# Side-chain replacements in a nanobody directed at PilZ

The target is the type IV pilus assembly protein PilZ from Archangiaceae.

Target sequence: MTGPERRRHRRFRVRLSVQFLRGEVEVAGEIFNISCSGCLLVTPVALKPGEQVAVHLPSLGSQLMSFRVVRVRPVGPWFAVATAFEPNLPSEAALEELATREPASDDEPEHLF

Starting nanobody, numbered sequentially rather than by an antibody scheme: QLQLVESGGGLVQAGGSLRLSCTASGFTGIMGWFRQGPGKEREFVASILWGAGFAYYADSVKGRFTISRDNAKNTLYLQMNSLKSEDTAVYYCAAVVRFDDDSGTHEDAYDYWGKGTRVTVSS

Predicted complex (target, then binder):
Amino acid sequence: MTGPERRRHRRFRVRLSVQFLRGEVEVAGEIFNISCSGCLLVTPVALKPGEQVAVHLPSLGSQLMSFRVVRVRPVGPWFAVATAFEPNLPSEAALEELATREPASDDEPEHLF
Amino acid sequence: QLQLVESGGGLVQAGGSLRLSCTASGFTGIMGWFRQGPGKEREFVASILWGAGFAYYADSVKGRFTISRDNAKNTLYLQMNSLKSEDTAVYYCAAVVRFDDDSGTHEDAYDYWGKGTRVTVSS
């Protein structure tokens, strides 16, 4: 469940708007990339490493997925949050289909992502 | 290299409205508006993610300002309604953040800034 990483799990660049639950409060966020093991989530809420949140991802055929916060980096009023999925991992086929619908289609300099 | 060009500033009476624009070449990341009033430090105004629903506002502008983004035109907008004299400032468009730094010491969230557009609200 650890290690969101890149080399074992293909990472898909996406721009997917999501809502997630922190307790019973819905909070907005956007996923900037995603793999079978985790995603990069940008959100206005200061999450903490180790915190778990439930994310609505109907695009992946599930109502809620549990994300564990691995790292948090502030980005102006936003926080860039590296997460790991627990316990249900999305399939790579589902992620390929998602990336077709929600692509990050710009040319990105290496330093942006 | 990303370049940000603001426009739409001007003189307006209190209670009036203005719409600022910022054109950004070829970018799909995070963008936002900041402002600096006379003798004041630069402050956050509003920011928006790529997706249509996720905007964040400073408390001082909530309900009066609306940020939006036309992703096809790479243009960021700030609709400013019910303007007050304290909204007088130079408004800056800002964009881009590095997500590849996992040292935990990356302090600057916005790497690219426009030159600003001046808004003056007269009483």

All structures and binding outcomes reported here are computed predictions, and none has been measured.

Variant 1. The binder is modified through F54L and A109G. Neither Phe54 nor Ala109 has assignable contacts, because the starting design cannot be placed reliably on the target. Predicted affinity rises sharply, and this variant becomes the reference, the design on which further replacements are made. Leu54 lies against target Ala28, Pro44 and Trp78, while Gly109 makes no lasting contact. Leucine plausibly fits this nonpolar patch better than a rigid ring, although the effects of the two replacements cannot be separated.

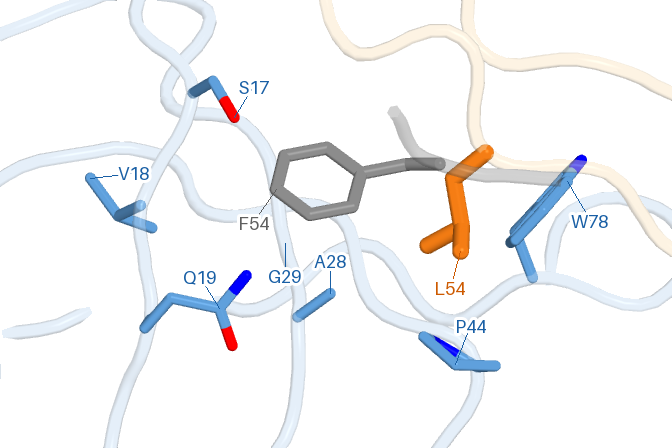
F54L near target Ala28, Pro44 and Trp78, with the old side chain in gray, the new one in orange and target residues in blue. Only one of the repeated predictions is pictured each time, with dashes for its possible hydrogen bonds; the description keeps to bonds found in a majority of the models.

Variant 2. L49I and F99Y alter two residues facing the target's strands: Leu49 touches Glu30, Val42 and Trp78, and Phe99 covers Phe32, Leu40, Val42, Val75 and Ala80. In the model, this variant looks like a much worse binder than the reference. Ile49 adds target Phe32, but Tyr99 retains only Phe32 and Leu40, and binder Leu54 leaves target Pro44. A hydroxyl may be costly to bury in so hydrophobic a patch, and the different branching of isoleucine may also contribute.

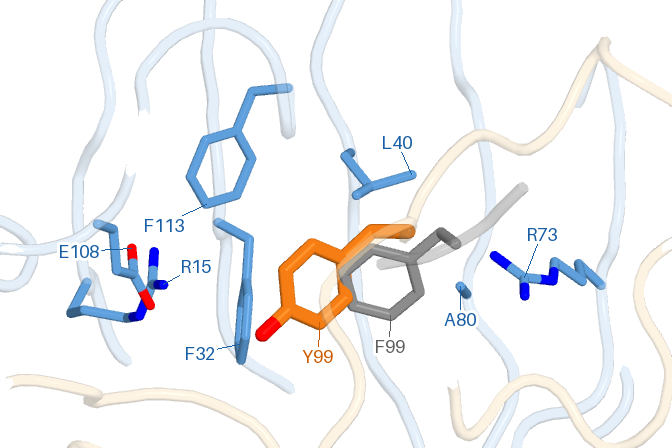
F99Y with target Phe32, Leu40, Arg73 and Ala80.

Variant 3. L54F restores the original ring where Leu54 meets target Ala28, Pro44 and Trp78, and F99L shrinks the residue covering the patch around target Phe32. The computed verdict is reduced binding. Phe54 keeps the same partners, whereas Leu99 reaches only target Phe32 and Leu40. The binder shifts, bringing its Trp50 onto target Arg15 and its Val97 away from target Pro109. Thinner coverage of the patch without adequate compensation is one possible cause, and extra bulk at position 54 is another.

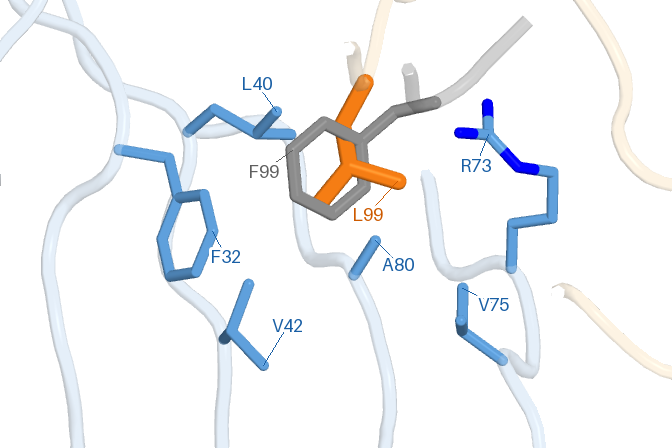
F99L among target Phe32, Leu40, Val42, Val75 and Ala80.

Variant 4. Here T28Y and W50H are examined. Thr28 hydrogen-bonds through its backbone to target Arg15 and also rests on target Ser105, bonding to that residue's backbone; Trp50 only grazes target Glu30. Predicted binding is diminished. Tyr28 merely brushes target Asp107 and Glu108, while the backbones of binder His50 and Asp108 bond to target Glu30 and Gly76, respectively. These gains apparently do not offset the bonds lost with the compact threonine.

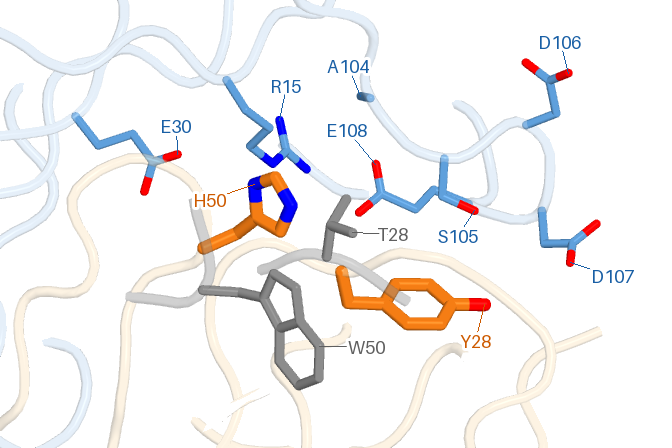
T28Y and W50H with target Arg15, Glu30, Ser105, Asp107 and Glu108.

Variant 5. The binder is altered through F27H, where Phe27 rests on the target loop residue Asp106, and L49Y, where Leu49 meets target Glu30, Val42 and Trp78. Its modelled affinity falls steeply. No dependable binding arrangement emerges, so new contacts cannot be assigned. Tyrosine may be too large and polar for the space leucine occupies, but an effect of His27 is not excluded.

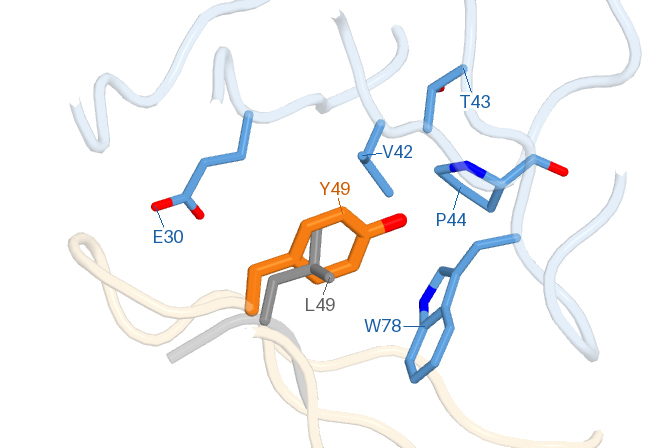
L49Y beside target Glu30, Val42 and Trp78.

Variant 6. F27R and L49S change the same positions, placing a positive charge at the contact with target Asp106 and a small polar group at the contact with target Val42 and Trp78. The variant is predicted to be a far weaker binder than the reference, and its position on the target is uncertain. Serine would give up most of the nonpolar surface that leucine buries, and any attraction between arginine and aspartate seems insufficient to compensate.

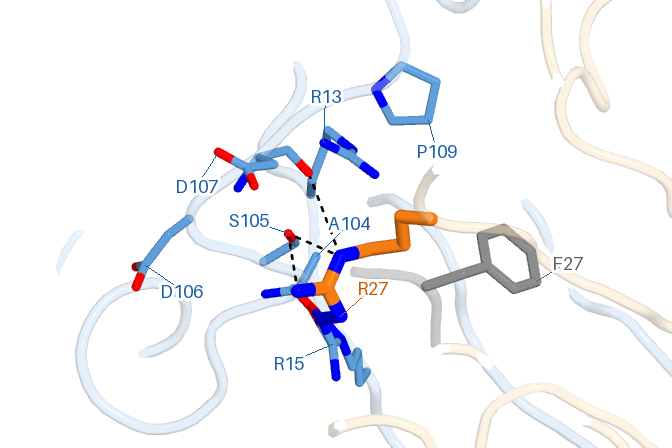
F27R near target Arg13, Arg15, Asp106 and Asp107.

Variant 7. G51Y adds a ring to a glycine whose backbone bonds to target Glu30, and F99Q puts an amide where Phe99 covers the hydrophobic patch. The predicted verdict is greatly reduced binding. Tyr51 keeps the bond and leans on target Arg15, while Gln99 contacts only target Phe32 and Leu40. The binder moves and makes some new contacts, but its Thr28 loses target Ser105 and its Ile30 loses target Trp78. A polar amide on a nonpolar surface is a likely liability.

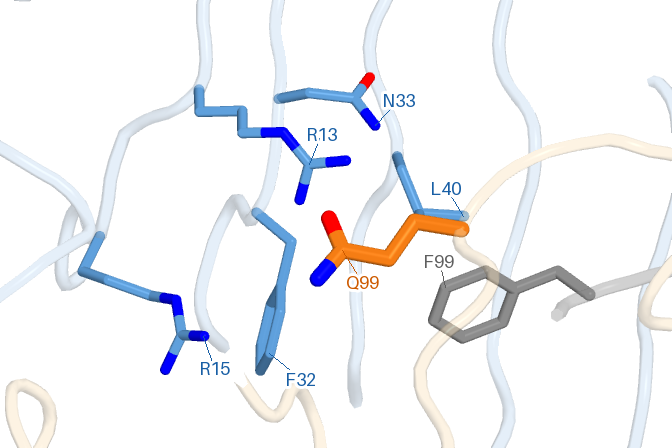
F99Q near target Phe32, Asn33 and Leu40, with the earlier binder superimposed on the new pose.

Variant 8. This variant combines L49I, at the contact with target Glu30, Val42 and Trp78, and G104N, at a glycine that skims target Pro74. Computed binding is diminished. Ile49 keeps its partners and again adds target Phe32, while Asn104 has no persistent partner. The contacts do not explain the loss. Isoleucine may fit less comfortably, or the binder loop may need the flexibility of glycine.

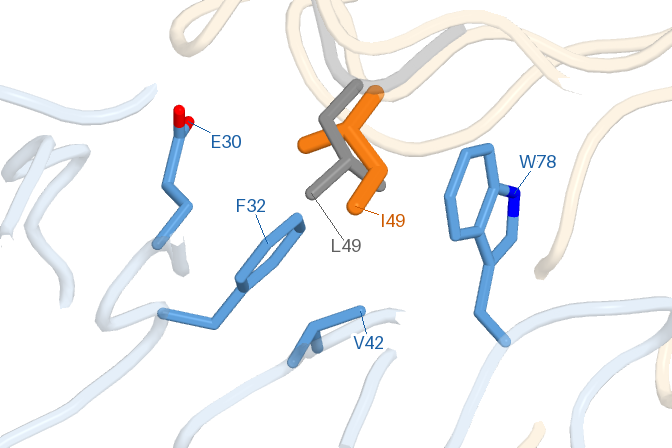
L49I with target Glu30, Phe32, Val42 and Trp78.

Variant 9. The binder is modified through W50N and V96P, where Trp50 lightly touches target Glu30 and Val96 sits against target Val75. Its expected affinity falls. Pro96 retains that contact, and Asn50 makes only glancing contacts with target Arg15, Glu30, Ser105 and Asp106. The binder repositions, gaining packing elsewhere, including its Tyr56 on target Pro44, but losing both hydrogen bonds of its Thr28. The backbone constraint of proline or the removal of the large tryptophan could drive this unfavorable exchange.

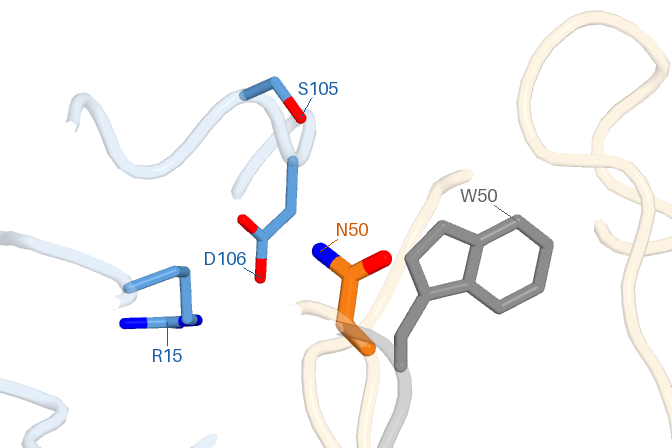
W50N with target Arg15, Ser105 and Asp106.

Variant 10. F27Y adds a hydroxyl to the ring on target Asp106, and S47R replaces a serine that nestles against target Pro77 and Trp78 and hydrogen-bonds to the latter. In the prediction, the variant looks like a much poorer binder than the reference, and it adopts no reliable pose. Arginine probably cannot fit where serine approaches so closely, although the milder replacement at position 27 is not tested alone.

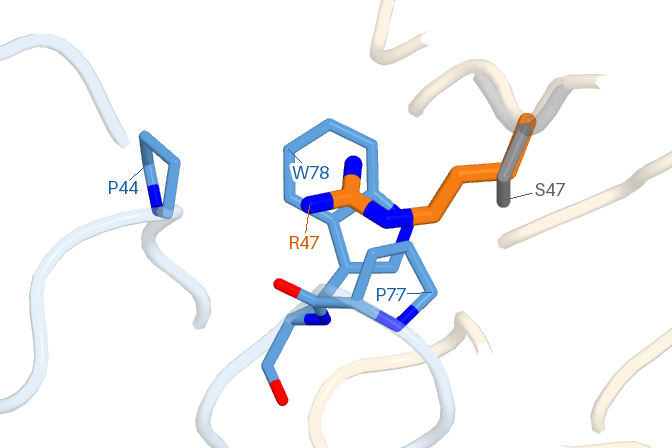
S47R near target Pro44, Pro77 and Trp78, with the variant superimposed on the earlier design's pose.

Variant 11. L49I and L54Y change two leucines that both touch target Trp78, with Leu49 also on target Glu30 and Val42, and Leu54 on target Ala28 and Pro44. The modelled verdict is strongly reduced binding, with no trustworthy structure of the complex. Since the loss exceeds that of variant 8, which shares L49I, a bulky polar ring at position 54 probably adds a penalty.

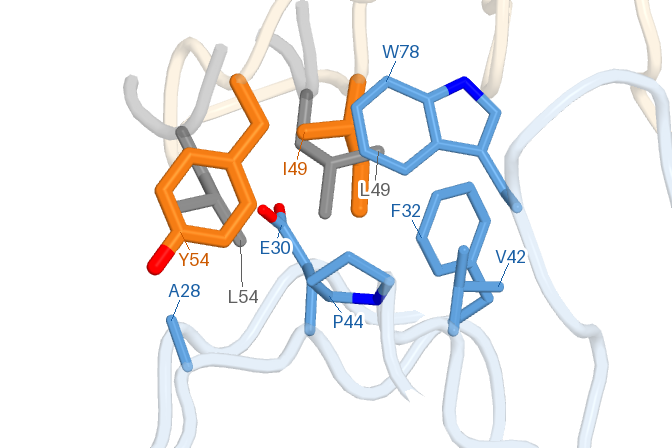
L49I and L54Y around target Ala28, Val42, Pro44 and Trp78.

Variant 12. Here W50M and L54G are examined, the first at a marginal contact with target Glu30 and the second at the patch of target Ala28, Pro44 and Trp78. Predicted binding is greatly diminished, and the binder cannot be positioned with confidence. Glycine would leave that patch uncovered. Trp50 may also support the binder's own structure despite its slight contact.

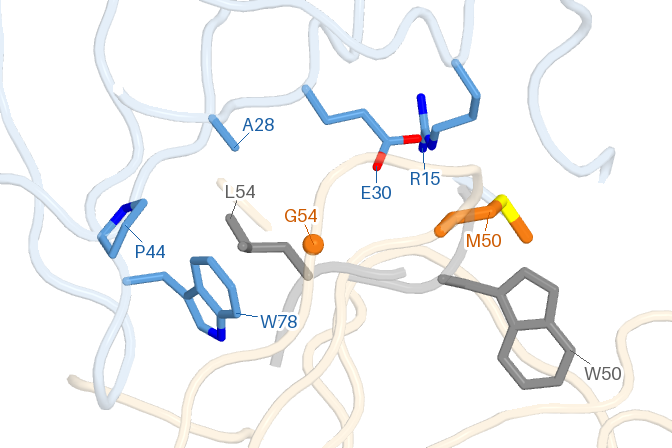
L54G and W50M with target Ala28, Glu30, Pro44 and Trp78.

Variant 13. The binder is changed through G51Y, at the backbone bond to target Glu30, and R98L, where Arg98 lies on target Pro109. Its computed affinity holds roughly steady, and the reference is retained. Tyr51 keeps the bond and presses against target Arg15 and Glu30. In a shifted pose, Leu98 reaches target Phe32 and Leu40, while binder Thr28 releases target Ser105. New packing may balance the lost contacts. Tyr51 is tolerated here, which supports suspicion of Gln99 in variant 7.

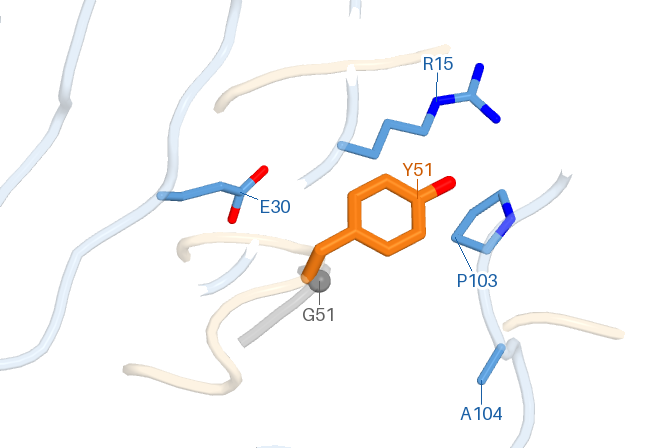
G51Y beside target Arg15, Glu30, Pro103 and Ala104.

Variant 14. I30W enlarges a residue lodged against target Phe32, Val42 and Trp78, and F99L trims the ring that shares the first two of those partners. The variant is modelled as a far worse binder than the reference and has no well-defined placement. F99L accompanies a smaller loss in variant 3, so crowding by tryptophan at position 30 is a reasonable inference.

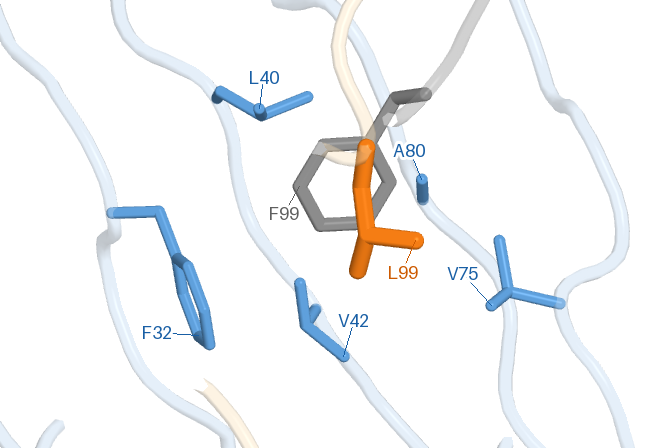
F99L near target Phe32, Leu40 and Val42, with the variant overlaid on the earlier design's pose.

Variant 15. V97K and R98F replace neighbors that both rest on target Pro109. The predicted verdict is essentially unchanged binding, and the reference stands. Lys97 has no stable contact, but the binder shifts so that Phe98 covers target Phe32, Leu40, Val42 and Ala80. Binder Phe99 gives up target Phe32, and Thr28 again leaves target Ser105. One ring appears partly to substitute for another on the same patch, with little net gain.

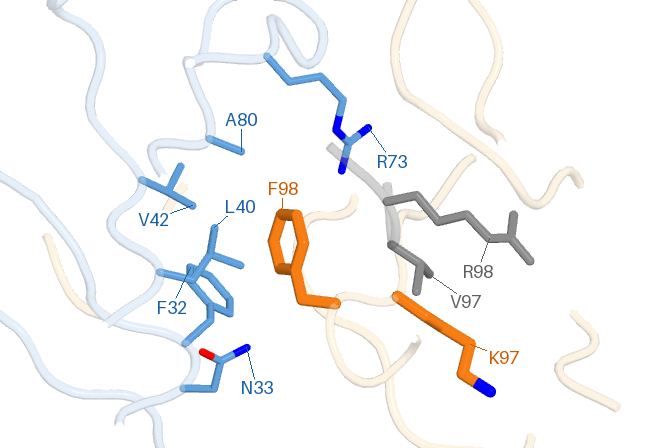
R98F and V97K near target Phe32, Leu40, Val42 and Ala80, with the earlier binder overlaid on the new pose.

Variant 16. This variant pairs I30Y, at the contact with target Phe32, Val42 and Trp78, with S103W, at a serine lacking any consistent target partner. Modelled binding is severely diminished, and no credible pose is found. As in variant 14, an aromatic ring may overfill the space at position 30, though Trp103 could also disturb its own loop.

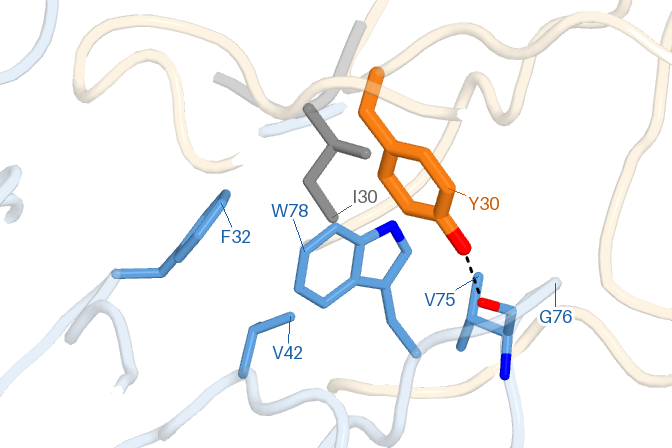
I30Y among target Phe32, Val42, Val75 and Trp78.

Variant 17. The binder is modified through T28N, where Thr28 bonds to target Arg15 and Ser105, and L54F, where Leu54 touches target Ala28, Pro44 and Trp78. Its predicted affinity falls. Asn28 preserves both bonds and adds one to the backbone of target Pro103. Phe54 now lies on target Ala28 and Gly29, away from Pro44 and Trp78. That lost packing is the more evident explanation, although neither replacement is isolated.

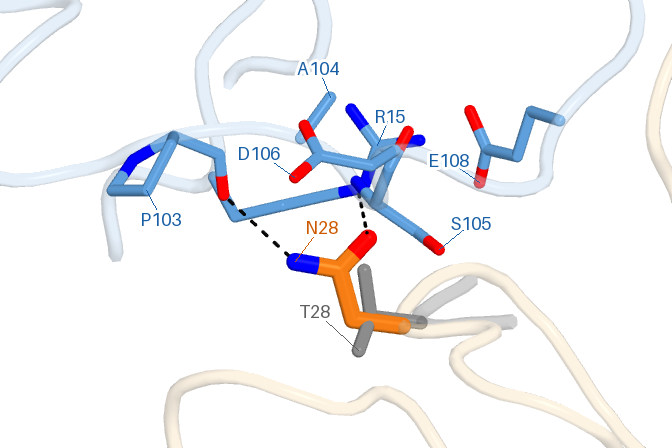
T28N with target Arg15, Pro103, Ala104 and Ser105.

Variant 18. R98Y and F99L replace the arginine on target Pro109 and the phenylalanine on target Phe32, Leu40, Val42, Val75 and Ala80. In the model, this variant looks like a better binder than the reference, and both replacements are kept. Tyr98 lies against target Arg13 and hydrogen-bonds to it, while Leu99 holds target Phe32 and Leu40. As the pose shifts, binder Phe27, Ala52 and Arg69 gain target Arg15, Ser17 and Asp106, respectively, while Thr28 loses target Ser105 and Ile30 loses target Val42. Because the other variants containing F99L fare worse, Tyr98 and the new pose probably supply the advantage, but the two replacements may act together.

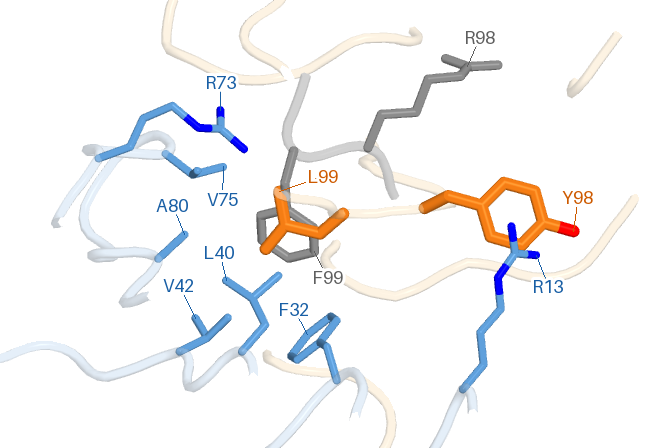
R98Y and F99L with target Arg13, Phe32, Leu40 and Val42.

Variant 18 is the best design overall. It carries F54L, R98Y, F99L and A109G, has a confidently modelled interface, and is predicted to bind far better than the starting nanobody.

Final sequence: QLQLVESGGGLVQAGGSLRLSCTASGFTGIMGWFRQGPGKEREFVASILWGAGLAYYADSVKGRFTISRDNAKNTLYLQMNSLKSEDTAVYYCAAVVYLDDDSGTHEDGYDYWGKGTRVTVSS

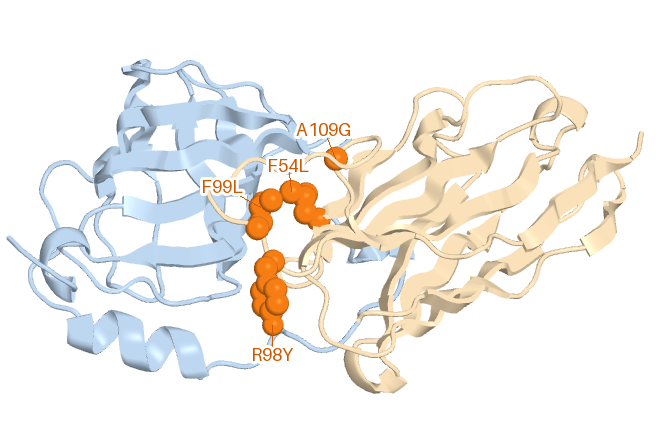
The whole final complex, with the target in pale blue, the binder in pale orange and side chains that differ from the start as orange spheres.

The predictions favor medium-sized aliphatic side chains on the target's hydrophobic strands: binder Ile30, Leu49 and Leu54 around target Trp78, and Leu99 on target Phe32 and Leu40. Phenylalanine also serves at position 99, where leucine is favored only alongside Tyr98, whose polar ring engages target Arg13. A small Ser47 bonds to target Trp78, and the binder's aromatic Phe44 and Tyr56 cover target Pro77.

Polar contacts surround this core in the final model. The backbones of binder Gly51 and Ala52 bond to target Glu30, and those of Asp100 and Asp108 bond to target Arg73 and Gly76. Binder Arg69 and Asp101 form salt bridges with target Asp106 and Arg71, though no variant tests them.

Since every variant pairs two replacements, advice on single positions remains an inference. The predictions disfavor aromatic rings at positions 30 and 54, glycine at 54, arginine at 47, polar side chains at 99, and the tested departures from Leu49 and Trp50. They favor keeping the core compact and nonpolar while adding complementary polar contacts at its edge.